# Fitting a nanobody to a Crp/Fnr family regulator

A tyrosine at the end of a helix, with an aromatic ring to lean against and a hydroxyl for hydrogen bonding, marks this site on a Crp/Fnr family transcriptional regulator from Enterobacteriaceae. The binder is a nanobody. All structures and binding outcomes here are computed, and none is measured.

The target, possibly one domain of the protein: MSSANQPFRGSPYAQEFISHLQPYCTTYRTGRGEQFDLQVNGQGMCYLLLEGTIAIYRRSDNMMLSTALSPALFGLANLTDIYFDDYFKTVTPCQIGVLTARRVEEIIKEKALWGLLSKQLMFVYNRLYHNVMPQGTPTAYEMIRQQLIKLMEEEVDYRHSVTAETY

The starting nanobody: EVQLVESGGGLVQPGGSLRLSCAASGSTFGAGVMAWYRQAPGKGRELVAGIFSEGAIIYADSVKGRFTISRDNAKNTLYLQMNSLRPEDTAVYYCAFFKQDLAANKRTDYWGQGTLVTVSS

This is the structural model for those sequences.
Amino acid sequence: MSSANQPFRGSPYAQEFISHLQPYCTTYRTGRGEQFDLQVNGQGMCYLLLEGTIAIYRRSDNMMLSTALSPALFGLANLTDIYFDDYFKTVTPCQIGVLTARRVEEIIKEKALWGLLSKQLMFVYNRLYHNVMPQGTPTAYEMIRQQLIKLMEEEVDYRHSVTAETY
Amino acid sequence: EVQLVESGGGLVQPGGSLRLSCAASGSTFGAGVMAWYRQAPGKGRELVAGIFSEGAIIYADSVKGRFTISRDNAKNTLYLQMNSLRPEDTAVYYCAFFKQDLAANKRTDYWGQGTLVTVSS
Repeated sequence: MSSANQPFRGSPYAQEFISHLQPYCTTYRTGRGEQFDLQVNGQGMCYLLLEGTIAIYRRSDNMMLSTALSPALFGLANLTDIYFDDYFKTVTPCQIGVLTARRVEEIIKEKALWGLLSKQLMFVYNRLYHNVMPQGTPTAYEMIRQQLIKLMEEEVDYRHSVTAETY
Repeated sequence: EVQLVESGGGLVQPGGSLRLSCAASGSTFGAGVMAWYRQAPGKGRELVAGIFSEGAIIYADSVKGRFTISRDNAKNTLYLQMNSLRPEDTAVYYCAFFKQDLAANKRTDYWGQGTLVTVSS
């Protein structure tokens, strides 16, 4: 689970992955505070964050898990049989590319991108490892406290962004 | 080879309803996305709703709960049911089909001519 202190930044593997997916996505320009679900009508979705910043939430308790800056790629867990129903909200105006996970898998197969996917997943794993398990592993209490502080900060930003402030 | 013809636009009061139709001819329902977009004067074209060939349906946040996209495969027709209309929904509405051919590494975008929806008292 990502630390709330460090926004998720795109990797060079994510950028390359996006270049392969972008010709096939449906592009959607958003304002602030728009919500996107990882499961839609029984279909797993994948999203390309082409411009802007988002916040990622766990649906079970609406806890903010992390933020992410463009460019980034979300929903790759939907390539598994494990159900994921997390969601994200835009923090700034964004440009979002939308695909189904099934379509992403077809692109991976057709373009032989399993190696690239593996590198992207290892990059994310290493990022999460260093952000959650730093030198001197924090207690569960401290990790929960940090997440709560981040959520309070996001609630303030959300309320101000509803007044149509330009970033 | 794909032609999209919209109908059903018009003038309606706030709170009213309209149903847009998009009749498609040609080979339209393979891999790809059928969608409604809209463009208000002085603004860019924005997504309203889309149906992926895999069955996923997406809506712009501004229309969730008020608009419903559907299709009738037998009639080769895409629909947009618009309820609880607001003045900010005023725009030209376009039907689109984004045909994807992954093996040919090609995407072809088809657009209808547009139909005007005006919401005013």

Numbering runs sequentially along each chain, without an antibody scheme. That tyrosine is target Y24. Each variant is made from, and compared with, the template: the best design so far. Substitutions always belong to the binder.

## V33I

Is V33I predicted to bind the target worse?

Result: Yes, far worse. In CDR1, V33 only grazes T26 on a target strand, and with isoleucine the complex cannot be placed reliably. The position may have little room for extra bulk.

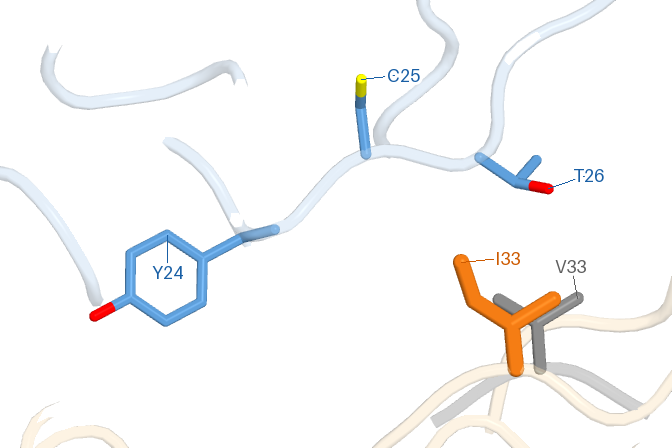
V33I beside target Y24, C25 and T26, with the old side chain gray, the new one orange and target residues blue. Throughout, dashed lines are the polar contacts of just the one model drawn; the discussion ignores those that don't recur across predictions.

## I57A and Q100F

Is this variant predicted to be affinity-enhancing, affinity-reducing or neutral?

Result: Strongly affinity-reducing, with no dependable pose. In CDR2, I57 makes a backbone hydrogen bond to target N41. In CDR3, Q100 hydrogen-bonds to target R103 and the Y24 backbone, which a phenylalanine side chain cannot do. Either substitution could be responsible.

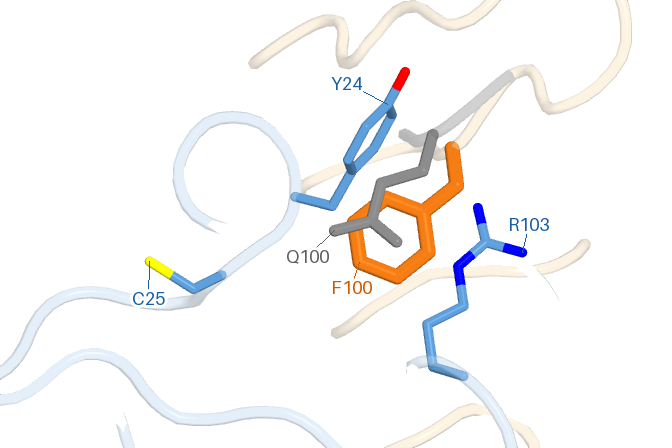
Q100F laid onto the earlier pose, with target Y24, C25 and R103.

## A104L

Does A104L help or harm predicted binding?

Result: It harms, and the placement becomes uncertain. A104 in CDR3 has no consistent target contact, so the contacts do not explain the loss.

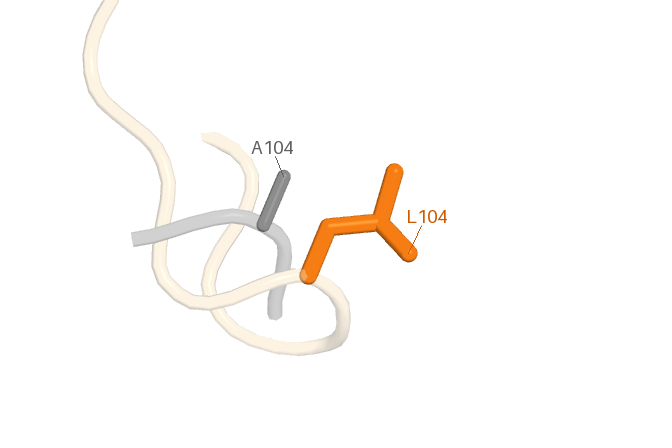
A104L, with no target residue near enough to draw.

## E54W and R107H

What does this pair do to the modelled interaction?

Result: It loosens it greatly, leaving no clear binding mode. E54 in CDR2 hydrogen-bonds to target Q43 and T100, while R107 in CDR3 bonds to the backbone of target C25. Removing E54's charge from near target E106 might seem attractive, but any benefit is hidden in the combined loss.

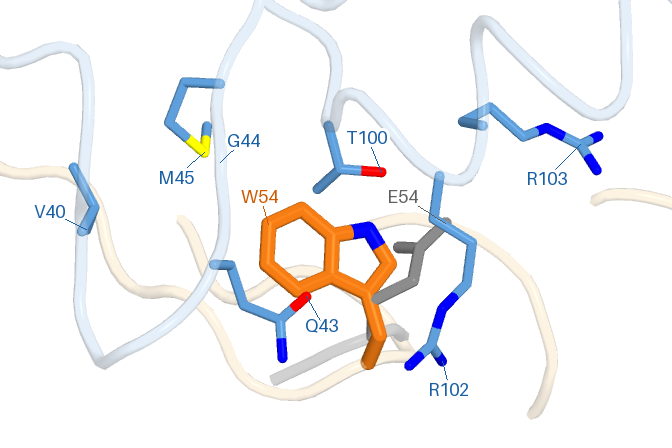
E54W laid onto the earlier pose, with target residues including Q43, M45 and T100.

## Y59R and F98Q

Is this variant expected to bind worse?

Result: No, better, and it becomes the template. In CDR3, F98 only brushes target T26, whereas Q98 hydrogen-bonds to it. In CDR2, position 59 trades a faint contact with target Y28 for one with E34. Binder E54 and Q100 also settle against target Q43 and R103, respectively. An amide plausibly suits the threonine hydroxyl, though neither substitution is tested alone.

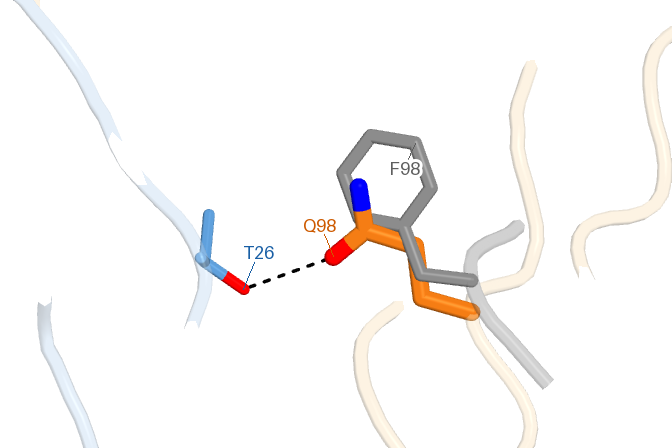
F98Q beside target T26.

## F29S

How does F29S classify in predicted affinity: enhancing, reducing or neutral?

Result: Strongly enhancing, so it joins Y59R and F98Q in the template. Neither residue at this CDR1 position holds a steady target contact. Elsewhere, R107 gains a backbone-to-backbone hydrogen bond with target P23, while Q100 and L102 lose packing against target Y24 and E106, respectively. The effect seems indirect, perhaps through how the loops settle.

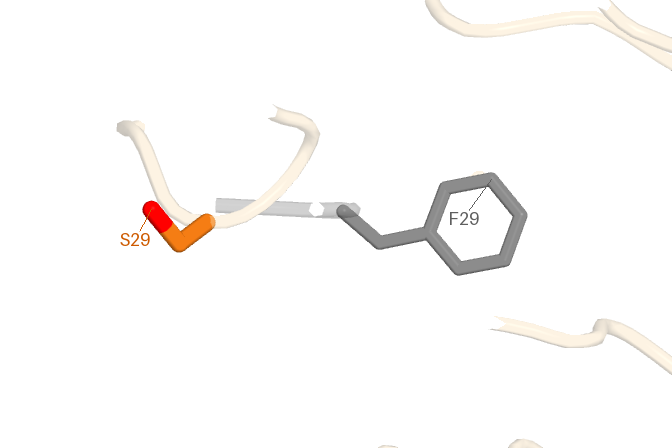
F29S, with no target residue near enough to draw.

## F52Y and R107T

Put plainly, does the pair help or harm computed binding?

Result: It harms badly. F52 in CDR2 lies against target M45, V98, L99 and T100. Tyrosine adds hydrogen bonds to target T26 and the V98 backbone but gives up M45 and L99. Threonine at 107 still touches target Y24, yet loses the bonds to P23 and C25. New hydrogen bonds do not guarantee a net gain.

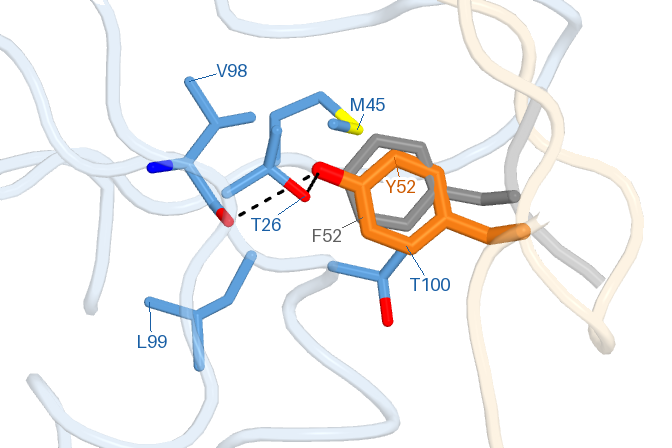
F52Y among target T26, M45, V98, L99 and T100.

## N105I and R107V

What happens to the predicted interaction?

Result: It weakens sharply, and no trustworthy pose emerges. N105 in CDR3 hydrogen-bonds to target Y24, and R107 engages P23 through C25. Both new side chains are nonpolar and probably serve these polar partners poorly, but their effects cannot be separated.

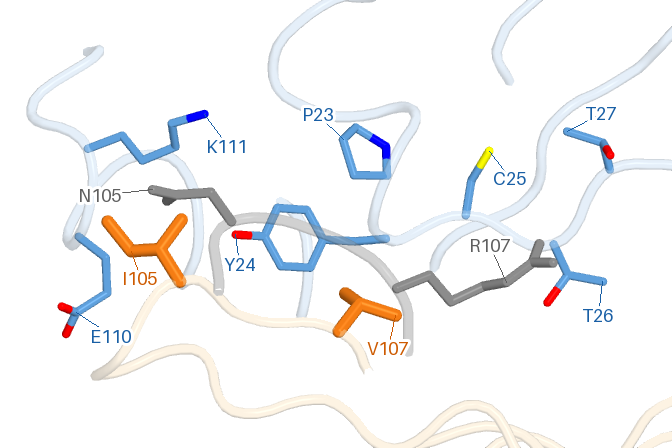
N105I and R107V, with target residues including P23, Y24, C25 and K111.

## R107H

Will R107H bind worse in the prediction?

Result: Yes, far worse, with no settled placement. Here position 107 changes alone. Arginine's long side chain can lie along target Y24 and reach the C25 backbone, and histidine probably lacks that reach, as would threonine and valine.

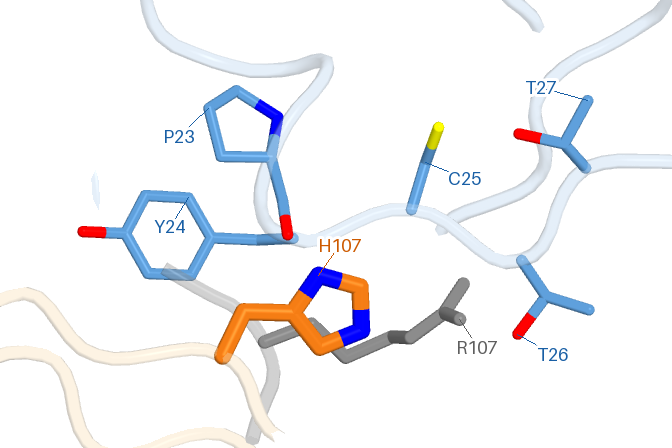
R107H beside target P23 through T27.

## F52I

Would you class F52I as raising, lowering or preserving predicted affinity?

Result: Lowering it greatly, and the pose is uncertain. Isoleucine is still hydrophobic, but its smaller, branched shape may not cover target M45 and V98 through T100 as a flat ring does.

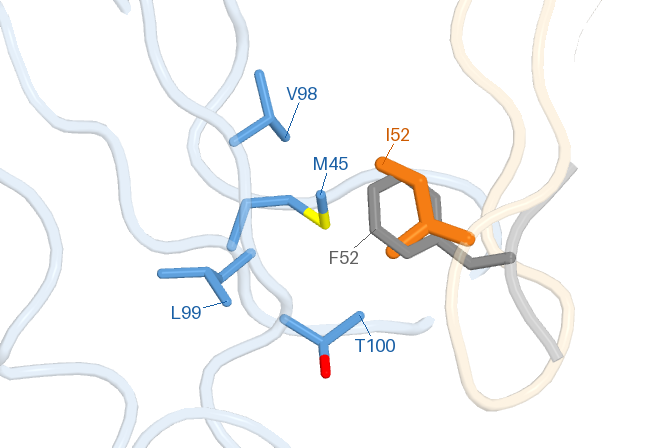
F52I with target M45, V98, L99 and T100.

## V33I and N105D

Do these substitutions help or harm modelled binding?

Result: They harm. D105 keeps the hydrogen bond to target Y24 and adds a salt bridge to K111. I33 now presses against target T26, while binder I58 loses its contact there. V33I fared poorly earlier and may be the cause, leaving the value of N105D unknown.

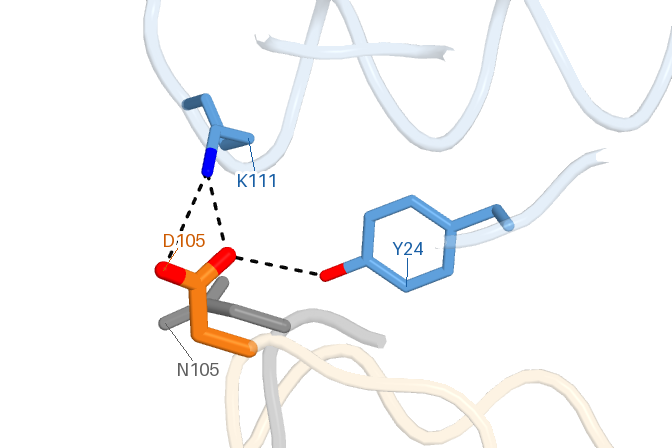
N105D with target Y24 and K111.

## A56N and K106F

What do these do to the computed interaction?

Result: They loosen it severely, and the complex is not placed with confidence. A56 in CDR2 nestles against target V40, Q43 and M45, where asparagine may be too large or polar. K106 in CDR3 only skims target P23 and Y24, though its replacement could also matter.

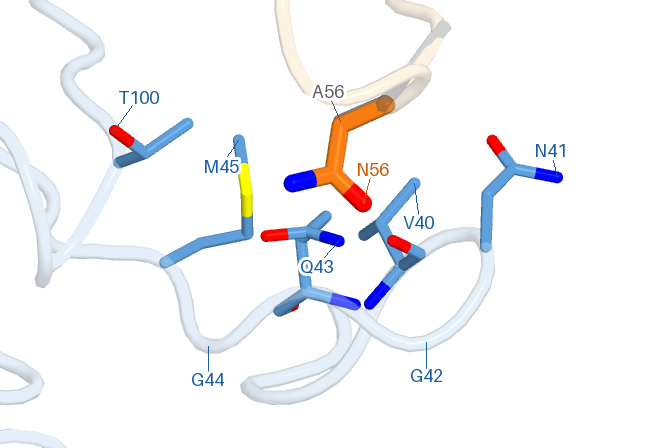
A56N laid onto the earlier pose, with target residues including V40, Q43 and M45.

## F52W

Is F52W predicted to bind worse?

Result: Yes, worse. Tryptophan keeps target V98 and T100 and reaches T26, but loses M45 and L99. Binder I58 shifts from target T26 to V98, and framework D61 lets go of target T30 and G31. With the other replacements here, this suggests that phenylalanine's size and shape both matter.

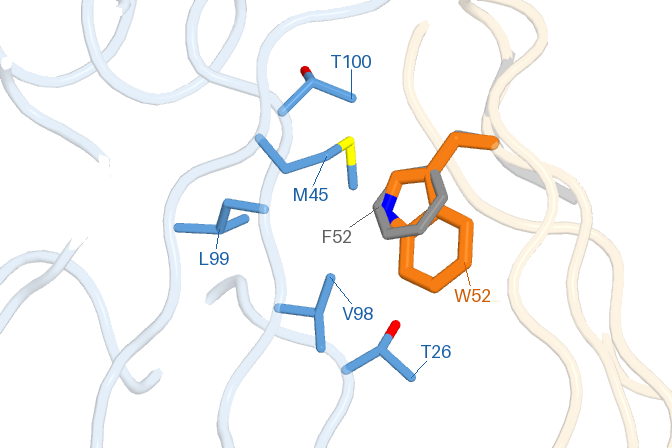
F52W among target T26, M45, V98, L99 and T100.

## Q100S and K106Y

Is the expected effect on affinity enhancing, reducing or neutral?

Result: Strongly reducing. Q100 hydrogen-bonds to target R103 and rests against it, whereas the shorter serine hardly reaches. Y106 stays as marginal as lysine. N105 gains a bond to target K111, but I58 and D61 lose packing along the target's T26 to T30 strand. The lost R103 bond is a plausible, unisolated cause.

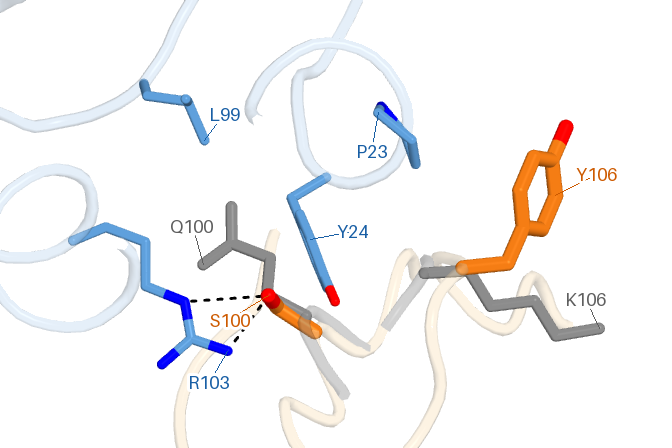
Q100S and K106Y with target P23, Y24, L99 and R103.

## G55D

Does G55D help or harm in the prediction?

Result: It harms greatly, leaving no reliable arrangement. G55 in CDR2 only lightly meets target N41. Glycine permits backbone angles that other residues resist, so aspartate may disturb the turn between binder E54 and A56.

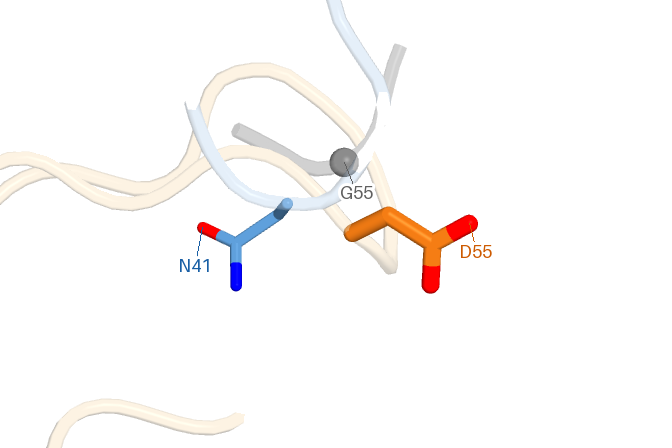
G55D laid onto the earlier pose, beside target N41.

## E54S and K106L

How does the modelled interaction respond?

Result: It becomes much looser, with no convincing pose. E54 both touches and hydrogen-bonds to target Q43 and T100, and serine may be too short to do the same. K106 contributes little direct contact, but K106L cannot be cleared.

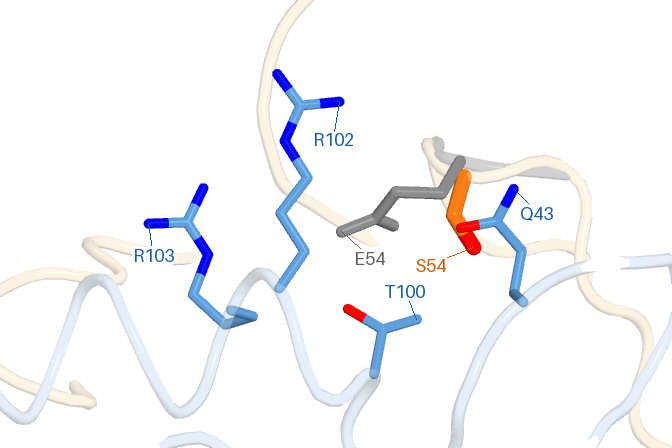
E54S laid onto the earlier pose, with target Q43, T100, R102 and R103.

## E54L and L102Y

Is this variant computed to bind worse?

Result: Yes, far worse, and its position is unresolved. Leucine's side chain cannot hydrogen-bond to target T100 as E54 can. L102 in CDR3 sits against target Y24 and I107, where tyrosine may be too bulky. Either could explain the loss.

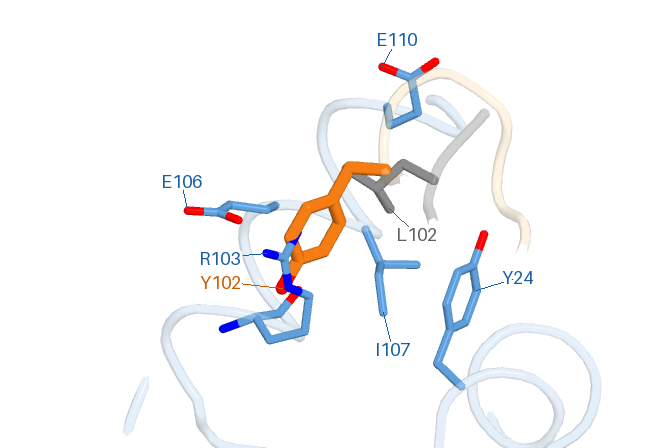
L102Y laid onto the earlier pose, with target Y24, R103, E106, I107 and E110.

## V33F

Does V33F enhance, reduce or preserve predicted affinity?

Result: It reduces it greatly. Phenylalanine makes fuller contact with target T26 than valine, and binder Q100 and L102 gain contacts too. However, I58 loses target T26 and Y28, and D61 loses its packing against T30. As with isoleucine, added bulk seems to push neighbouring residues off the strand.

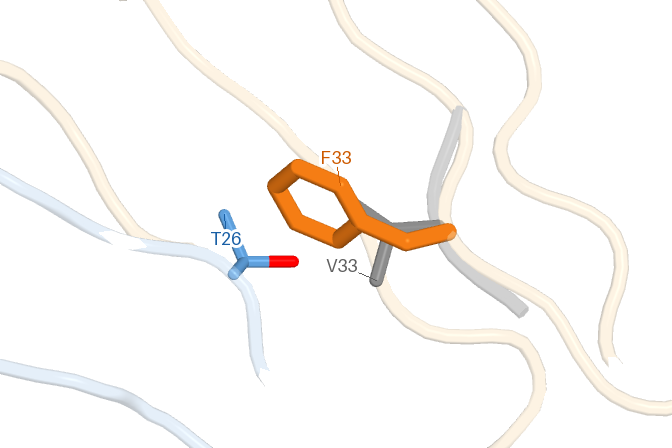
V33F beside target T26.

## What this target wants from a binder

The best design carries F29S, Y59R and F98Q. It is predicted to bind far better than the start, with a confidently modelled interface.

Its sequence: EVQLVESGGGLVQPGGSLRLSCAASGSTSGAGVMAWYRQAPGKGRELVAGIFSEGAIIRADSVKGRFTISRDNAKNTLYLQMNSLRPEDTAVYYCAFQKQDLAANKRTDYWGQGTLVTVSS

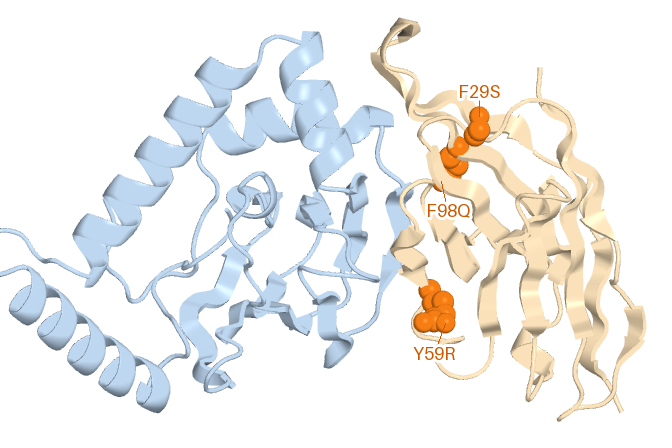
The final complex, with the target pale blue, the binder pale orange and side chains that differ from the start as orange spheres.

Around target Y24, the predictions favor a long arginine at binder 107, a hydrogen-bonding side chain at 105 and leucine at 102. Glutamine at 100 meets target R103, and glutamine at 98 meets T26. Of these, only R107 is tested alone.

Over target M45 and V98 through T100, they favor phenylalanine at binder 52, accompanied by polar E54, flexible G55 and small A56. Binder L47 and I58 cover target T26 and Y28, while D61 bonds to T30 and K64 forms a salt bridge with E34.

The predictions also favor serine over phenylalanine at binder 29, despite its lack of target contact. They disfavor extra bulk at 33 or 104, aspartate at 55, reshaping F52 and shortening R107, and they warn against gaining a local contact at the cost of those already holding the interface.